# Nanobody substitutions against ferrous iron transport protein A

The target was ferrous iron transport protein A from Eubacteriales, a small protein associated with bacterial iron uptake.

Target sequence: MQSLWEMKVGESGTVKWMMGNSVVMEFLRRHEIKEGNLIRVFQKGKSGVIAGIGNRRFAIAGEVAERIKI

The site comprised two stretches of strand, the loop adjoining one of them, and nearby nonpolar side chains, mostly from helices. The binder was a nanobody of 126 residues.

Starting design: QVQLVESGGALVQPGGSLRLSCAASGFTLGDYFTRWYRQAPGKEREWVAAIQLSPSHATYEDSVKGRFTISRDDARNTVYLQMNSLKPEDTAVYYCAALDKNPPGVLPESELKTHWGQGTQVTVSS

Residues are numbered sequentially along each chain, without an antibody scheme. At the start, the binder's CDR1 and CDR2 loops gathered around target residues Gln43 to Ile50. CDR3 ran along the target strand from Arg57 to Ala61 and reached the helix carrying Phe27 and Leu28. However plausible, the structures and binding effects described here were all computed rather than measured.

## Step 1. Positions 35 and 107

The binder bearing proline in place of Arg35 and isoleucine in place of Leu107 was predicted to engage the target less tightly than the starting design. In CDR1, Arg35 had hydrogen-bonded to target Gln43, while in CDR3, Leu107 had paired its backbone with that of target Ala59. The variant could not be placed reliably on the target. Proline removes the arginine's hydrogen-bonding groups and restricts the backbone, but the effects of the two substitutions could not be separated. Neither was kept.

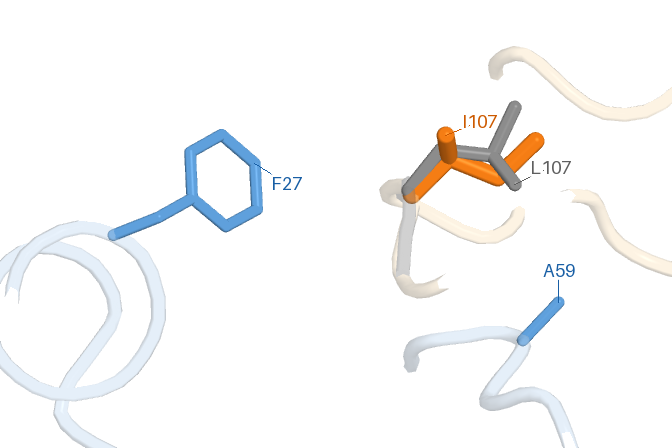
Isoleucine in place of binder Leu107 near target Phe27 and Ala59, with the old side chain gray, the new one orange and target residues blue. The close-ups each come from a single predicted structure, whose polar contacts are dashed; only those that persist from model to model count as bonds in the text.

## Step 2. Position 52

With leucine in place of Gln52 in CDR2, interaction with the target was predicted to be disfavoured. Glutamine had rested against target Val9, Gln43 and Lys44 and hydrogen-bonded to the Lys44 backbone. A branched, nonpolar side chain may fit poorly beside that backbone, although the variant's binding geometry was too uncertain to show this. The starting design was retained.

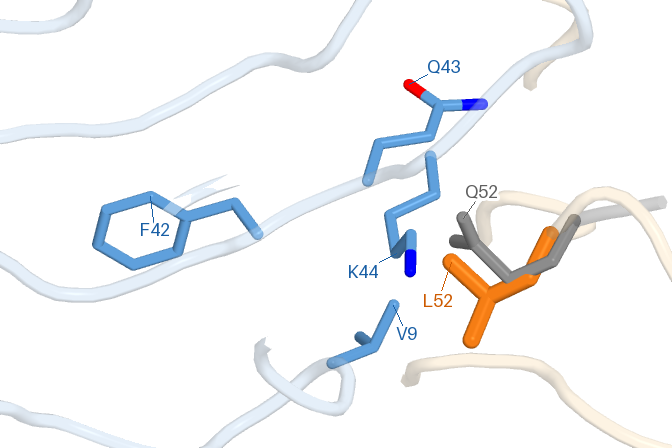
Leucine in place of binder Gln52, overlaid on the earlier design's pose, with target Val9, Phe42, Gln43 and Lys44.

## Step 3. Position 106

The predicted effect of asparagine in place of Val106 was reduced target engagement relative to the starting design. This CDR3 valine had lain against Phe27 and Leu28 of the target helix, and no dependable pose emerged for the variant. Asparagine is similar in size but polar, so it probably made a poor partner for these hydrophobic side chains. Valine stayed.

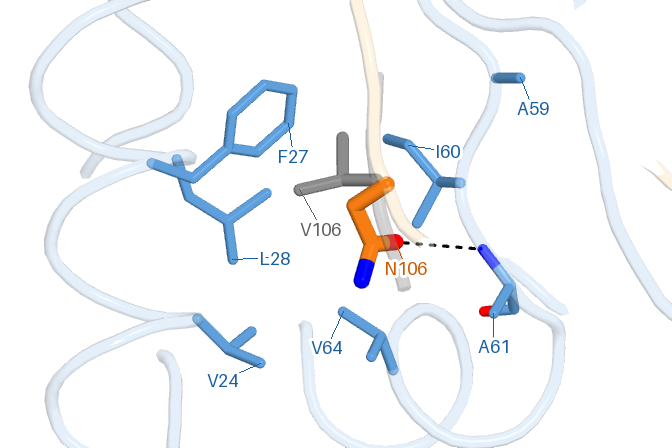
Asparagine in place of binder Val106, with target residues including Val24, Phe27, Leu28 and Val64.

## Step 4. Position 101

When it came to methionine in place of Lys101 in CDR3, predicted binding got better than that of the starting design. Both residues lay against target Gly45 and Lys46, although the backbone hydrogen bond to target Ser47 was lost. Elsewhere, binder His57 gained contact with target Val9. Methionine keeps a long, flexible side chain without a positive charge, which may have relieved repulsion from target Lys46. The substitution was carried forward.

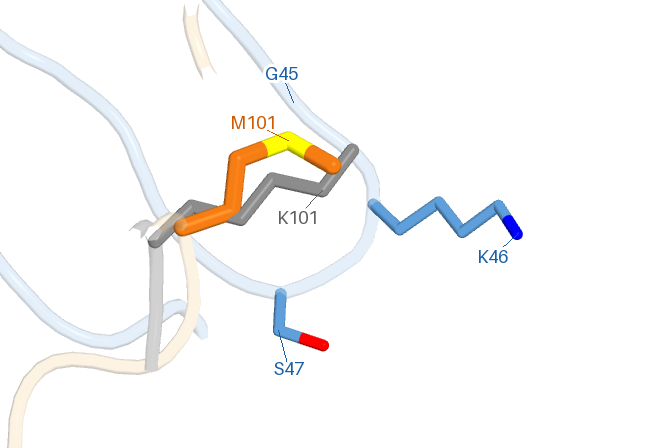
Methionine in place of binder Lys101, beside target Gly45, Lys46 and Ser47.

## Step 5. Position 103

For phenylalanine in place of Pro103 in CDR3, modelled binding improved greatly relative to the best design so far. The new ring met the same target residues as proline had: Ala59, Ile60 and Ala61. Among the shifts elsewhere, binder Phe33 lost contact with target Lys44, and binder His57 with target Val9. The small alanine side chains plausibly left room for a broad aromatic ring to cover more of the strand. Phe103 was carried forward with Met101.

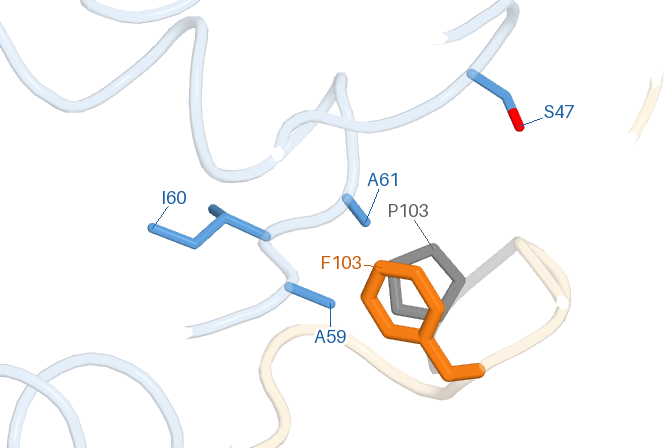
Phenylalanine in place of binder Pro103, with target Ser47, Ala59, Ile60 and Ala61.

## Step 6. Position 107

The binder bearing valine in place of Leu107 was predicted to engage the target about as tightly as the best design so far. Both residues formed the same backbone hydrogen bond with target Ala59. Because this CDR3 contact ran through the main chain, shortening the side chain probably mattered little. Valine was not adopted at this step.

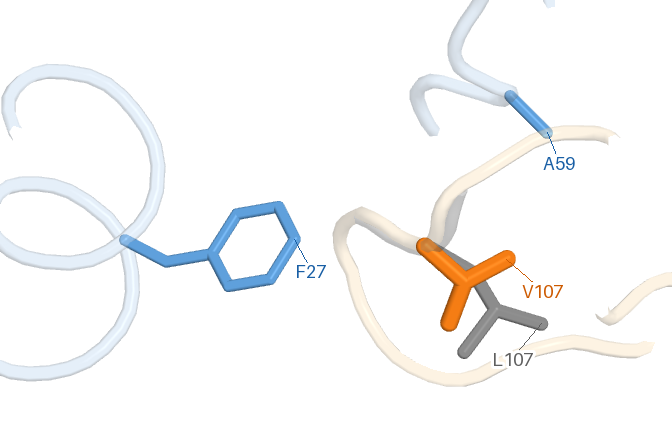
Valine in place of binder Leu107, near target Phe27 and Ala59.

## Step 7. Positions 51 and 52

With threonine in place of Ile51 and leucine in place of Gln52, both in CDR2, the computed interaction was less favourable than in the best design so far. Thr51 preserved the backbone hydrogen bond to target Gln43. Leu52 still touched target Val9 and Gln43 but lacked glutamine's bond to the target Lys44 backbone. The result agreed with that for leucine alone in step 2, though threonine may also have contributed. The pair was dropped.

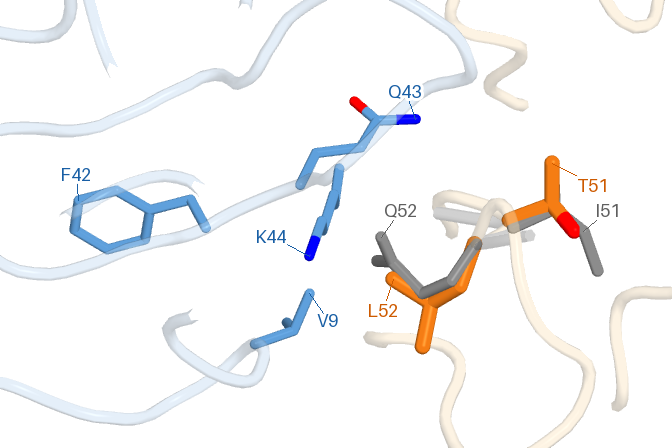
Threonine and leucine in place of binder Ile51 and Gln52, with target Val9, Phe42, Gln43 and Lys44.

## Step 8. Position 103

The predicted effect of tyrosine in place of Phe103 in CDR3 was reduced engagement relative to the best design so far. Tyrosine still covered target Ala59, Ile60 and Ala61, and it added hydrogen bonds to the backbone of the latter two. The contacts alone therefore did not explain the decline. One possibility is that stripping water from the hydroxyl cost more than the new bonds returned. Phenylalanine stayed.

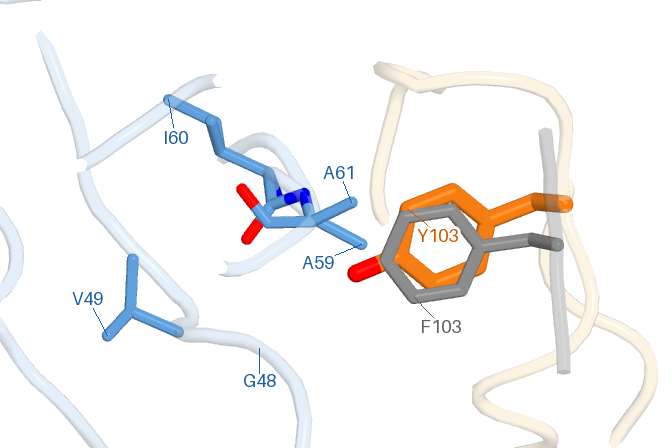
Tyrosine in place of binder Phe103, with target Gly48, Val49 and Ala59 to Ala61.

## Step 9. Position 35

When it came to leucine in place of Arg35 in CDR1, predicted binding got much worse than that of the best design so far. Arginine had hydrogen-bonded to target Gln43 while sitting near the like charge of target Arg57. Leucine removed both the charge and the ability to make that bond, and the variant had no reliable pose. Arginine's reach and polar contact seemed to outweigh any repulsion, and it was retained.

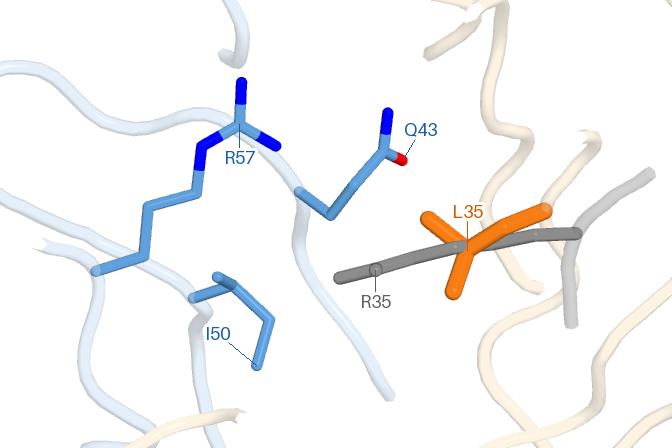
Leucine in place of binder Arg35, near target Gln43, Ile50 and Arg57.

## Step 10. Position 101

For serine in place of Met101 in CDR3, modelled binding deteriorated relative to the best design so far. Methionine had lain along target Gly45 and Lys46, whereas serine only grazed target Ser47. New contacts from binder Phe33 to target Lys44 and from binder Val106 to target Ile60 apparently did not compensate. Together with step 4, this suggested that the position needed length as well as the absence of positive charge. Methionine stayed.

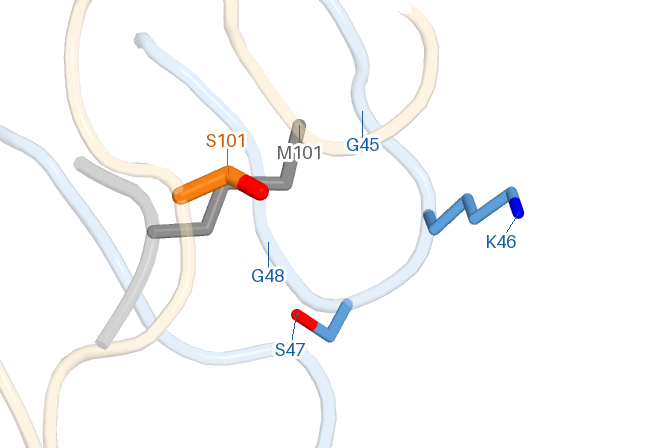
Serine in place of binder Met101, beside target Gly45, Lys46, Ser47 and Gly48.

## Step 11. Positions 53 and 103

The binder bearing serine in place of Leu53 and aspartate in place of Phe103 was predicted to engage the target less tightly than the best design so far. In CDR2, Ser53 kept contact with target Gly45, lost Lys46 and gained a backbone hydrogen bond with Lys44. In CDR3, Asp103 made no lasting contact, and binder Met101 shifted from target Gly45 towards Ala59 and Ile60. Losing the aromatic cover over the strand was a plausible cost, but neither substitution was tried alone. Both were dropped.

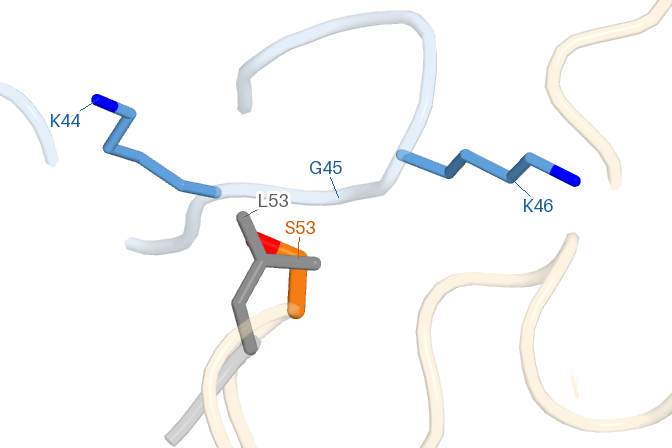
Serine in place of binder Leu53, beside target Lys44, Gly45 and Lys46.

## Step 12. Position 112

With lysine in place of Leu112 in CDR3, interaction was predicted to be strongly disfavoured compared with the best design so far. Leucine had rested on target Ala59, and the variant could not be positioned with confidence. An alanine methyl group offers nothing to stabilise a charge, so lysine was probably ill suited to this spot. Leucine was retained.

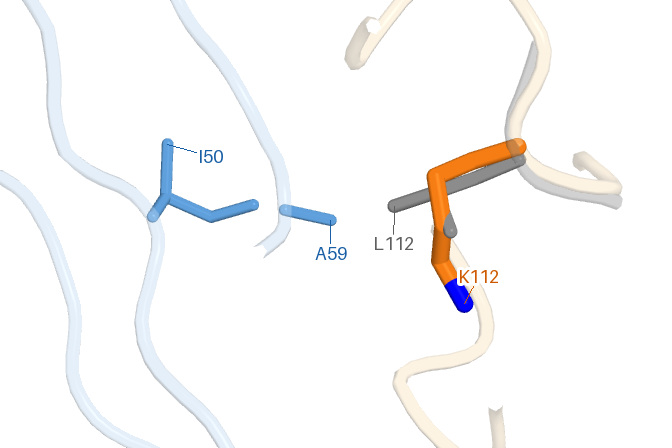
Lysine in place of binder Leu112, near target Ile50 and Ala59.

## Step 13. Position 103

The computed effect of lysine in place of Phe103 in CDR3 was weaker engagement than in the best design so far. Lysine gave up the ring's contacts with target Ala59 to Ala61 and found no stable partner. Binder Met101 again moved from target Gly45 towards Ala59 and Ile60. Side chains of either charge had now failed to settle here, consistent with a patch that prefers nonpolar cover. Phenylalanine stayed.

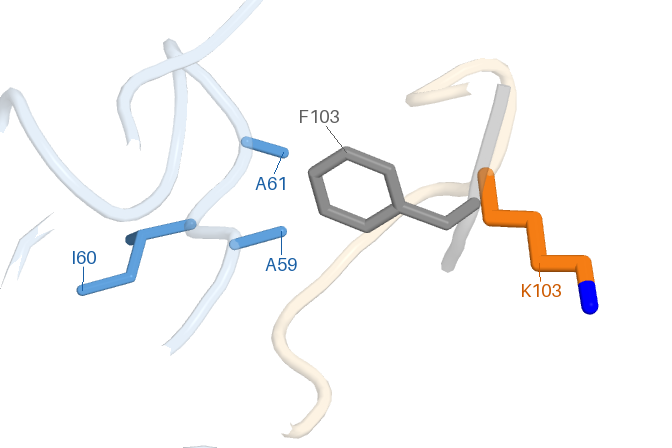
Lysine in place of binder Phe103, with target Ala59, Ile60 and Ala61.

## Step 14. Positions 52 and 107

When it came to glycine in place of Gln52 in CDR2 and valine in place of Leu107 in CDR3, predicted binding got better than that of the best design so far. Gly52 gave up glutamine's contacts and only brushed target Lys44, while Val107 kept the backbone bond with target Ala59. Binder His57 regained contact with target Val9, and binder Leu53 now paired its backbone with that of target Lys44.

Valine alone had made little difference in step 6, which pointed to glycine as the likelier cause. Since glycine also lacks glutamine's hydrogen bond, losing that bond could not by itself account for the results with leucine. A tiny, flexible residue may have let CDR2 settle in a way that leucine's bulk prevented. Both substitutions were carried forward.

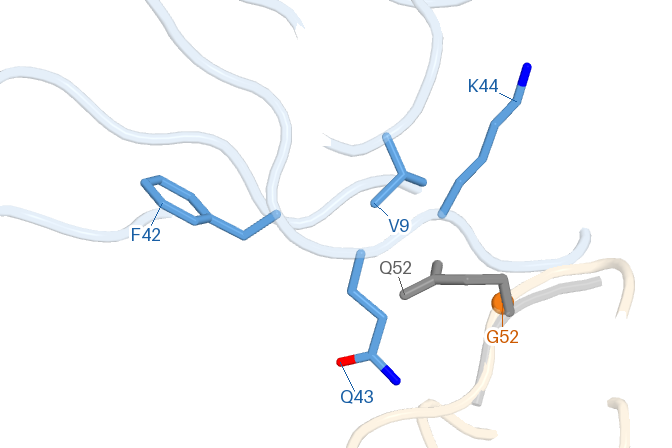
Glycine in place of binder Gln52, with target Val9, Phe42, Gln43 and Lys44.

## Step 15. Position 53

For isoleucine in place of Leu53 in CDR2, modelled binding remained essentially unchanged from the best design so far. The backbone bond with target Lys44 and the contact with Gly45 persisted, while other packing shifted from target Lys44 to Lys46. The target loop appeared to accept either isomer, and leucine was kept.

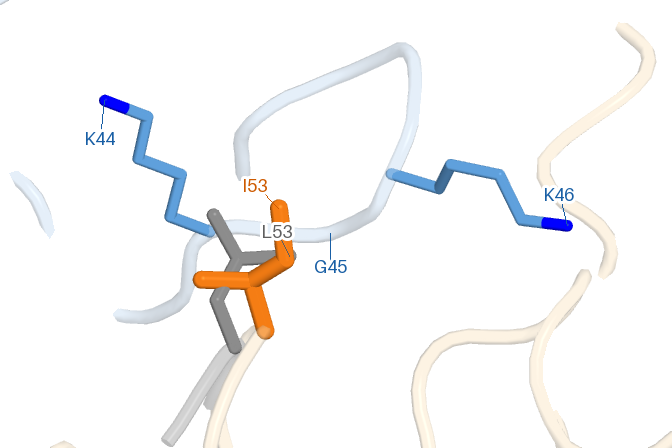
Isoleucine in place of binder Leu53, beside target Lys44, Gly45 and Lys46.

## Step 16. Positions 31 and 51

The binder bearing threonine in place of Asp31 and valine in place of Ile51 was predicted to engage the target about as tightly as the best design so far. In CDR1, Thr31 lost the salt bridge to target Lys46, while in CDR2, Val51 kept the backbone bond to target Gln43. The binder also lost the Leu53 bond to target Lys44, the His57 contact with target Val9 and the Met101 contact with target Lys46. The contacts did not explain why so little changed, although exposed salt bridges often contribute only modestly. Neither substitution was kept.

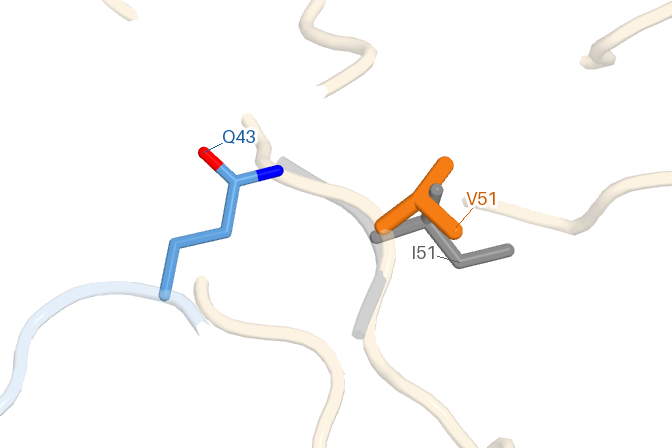
Valine in place of binder Ile51, beside target Gln43.

## The final design

The best design overall came from step 14 and carried Gly52, Met101, Phe103 and Val107. It was predicted to bind far better than the starting design, with a confidently modelled interface.

Final sequence: QVQLVESGGALVQPGGSLRLSCAASGFTLGDYFTRWYRQAPGKEREWVAAIGLSPSHATYEDSVKGRFTISRDDARNTVYLQMNSLKPEDTAVYYCAALDMNFPGVVPESELKTHWGQGTQVTVSS

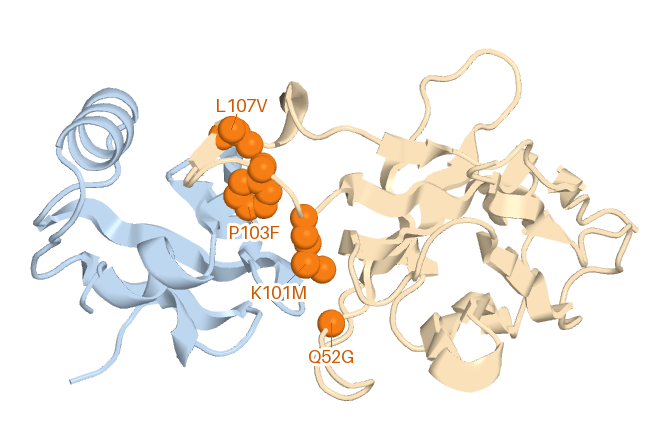
The whole final complex, with the target pale blue, the binder pale orange and side chains that differ from the start as orange spheres.

## What this target wants from a binder

The predictions favoured a CDR3 that paired with the target's Arg57 to Ala61 strand through the backbone of binder positions 105, 107 and 109, and surrounded it with nonpolar side chains. Phenylalanine was the best residue tried at 103, supported by leucine at 112 and by Val106 and Pro108 against the target helix. Position 107 accepted leucine or valine.

Around the target's Gln43 to Lys46 stretch, the predictions favoured arginine at binder position 35 and a long, uncharged side chain at 101. They also favoured glycine at 52, tried only alongside Val107, and accepted leucine or isoleucine at 53. Binder Phe33 made broad contact here but was never varied.

The modelled results argued against a charge or a ring hydroxyl at binder position 103, lysine or serine at 101, asparagine at 106 and leucine at 52. The largest predicted losses came from leucine at 35 and lysine at 112.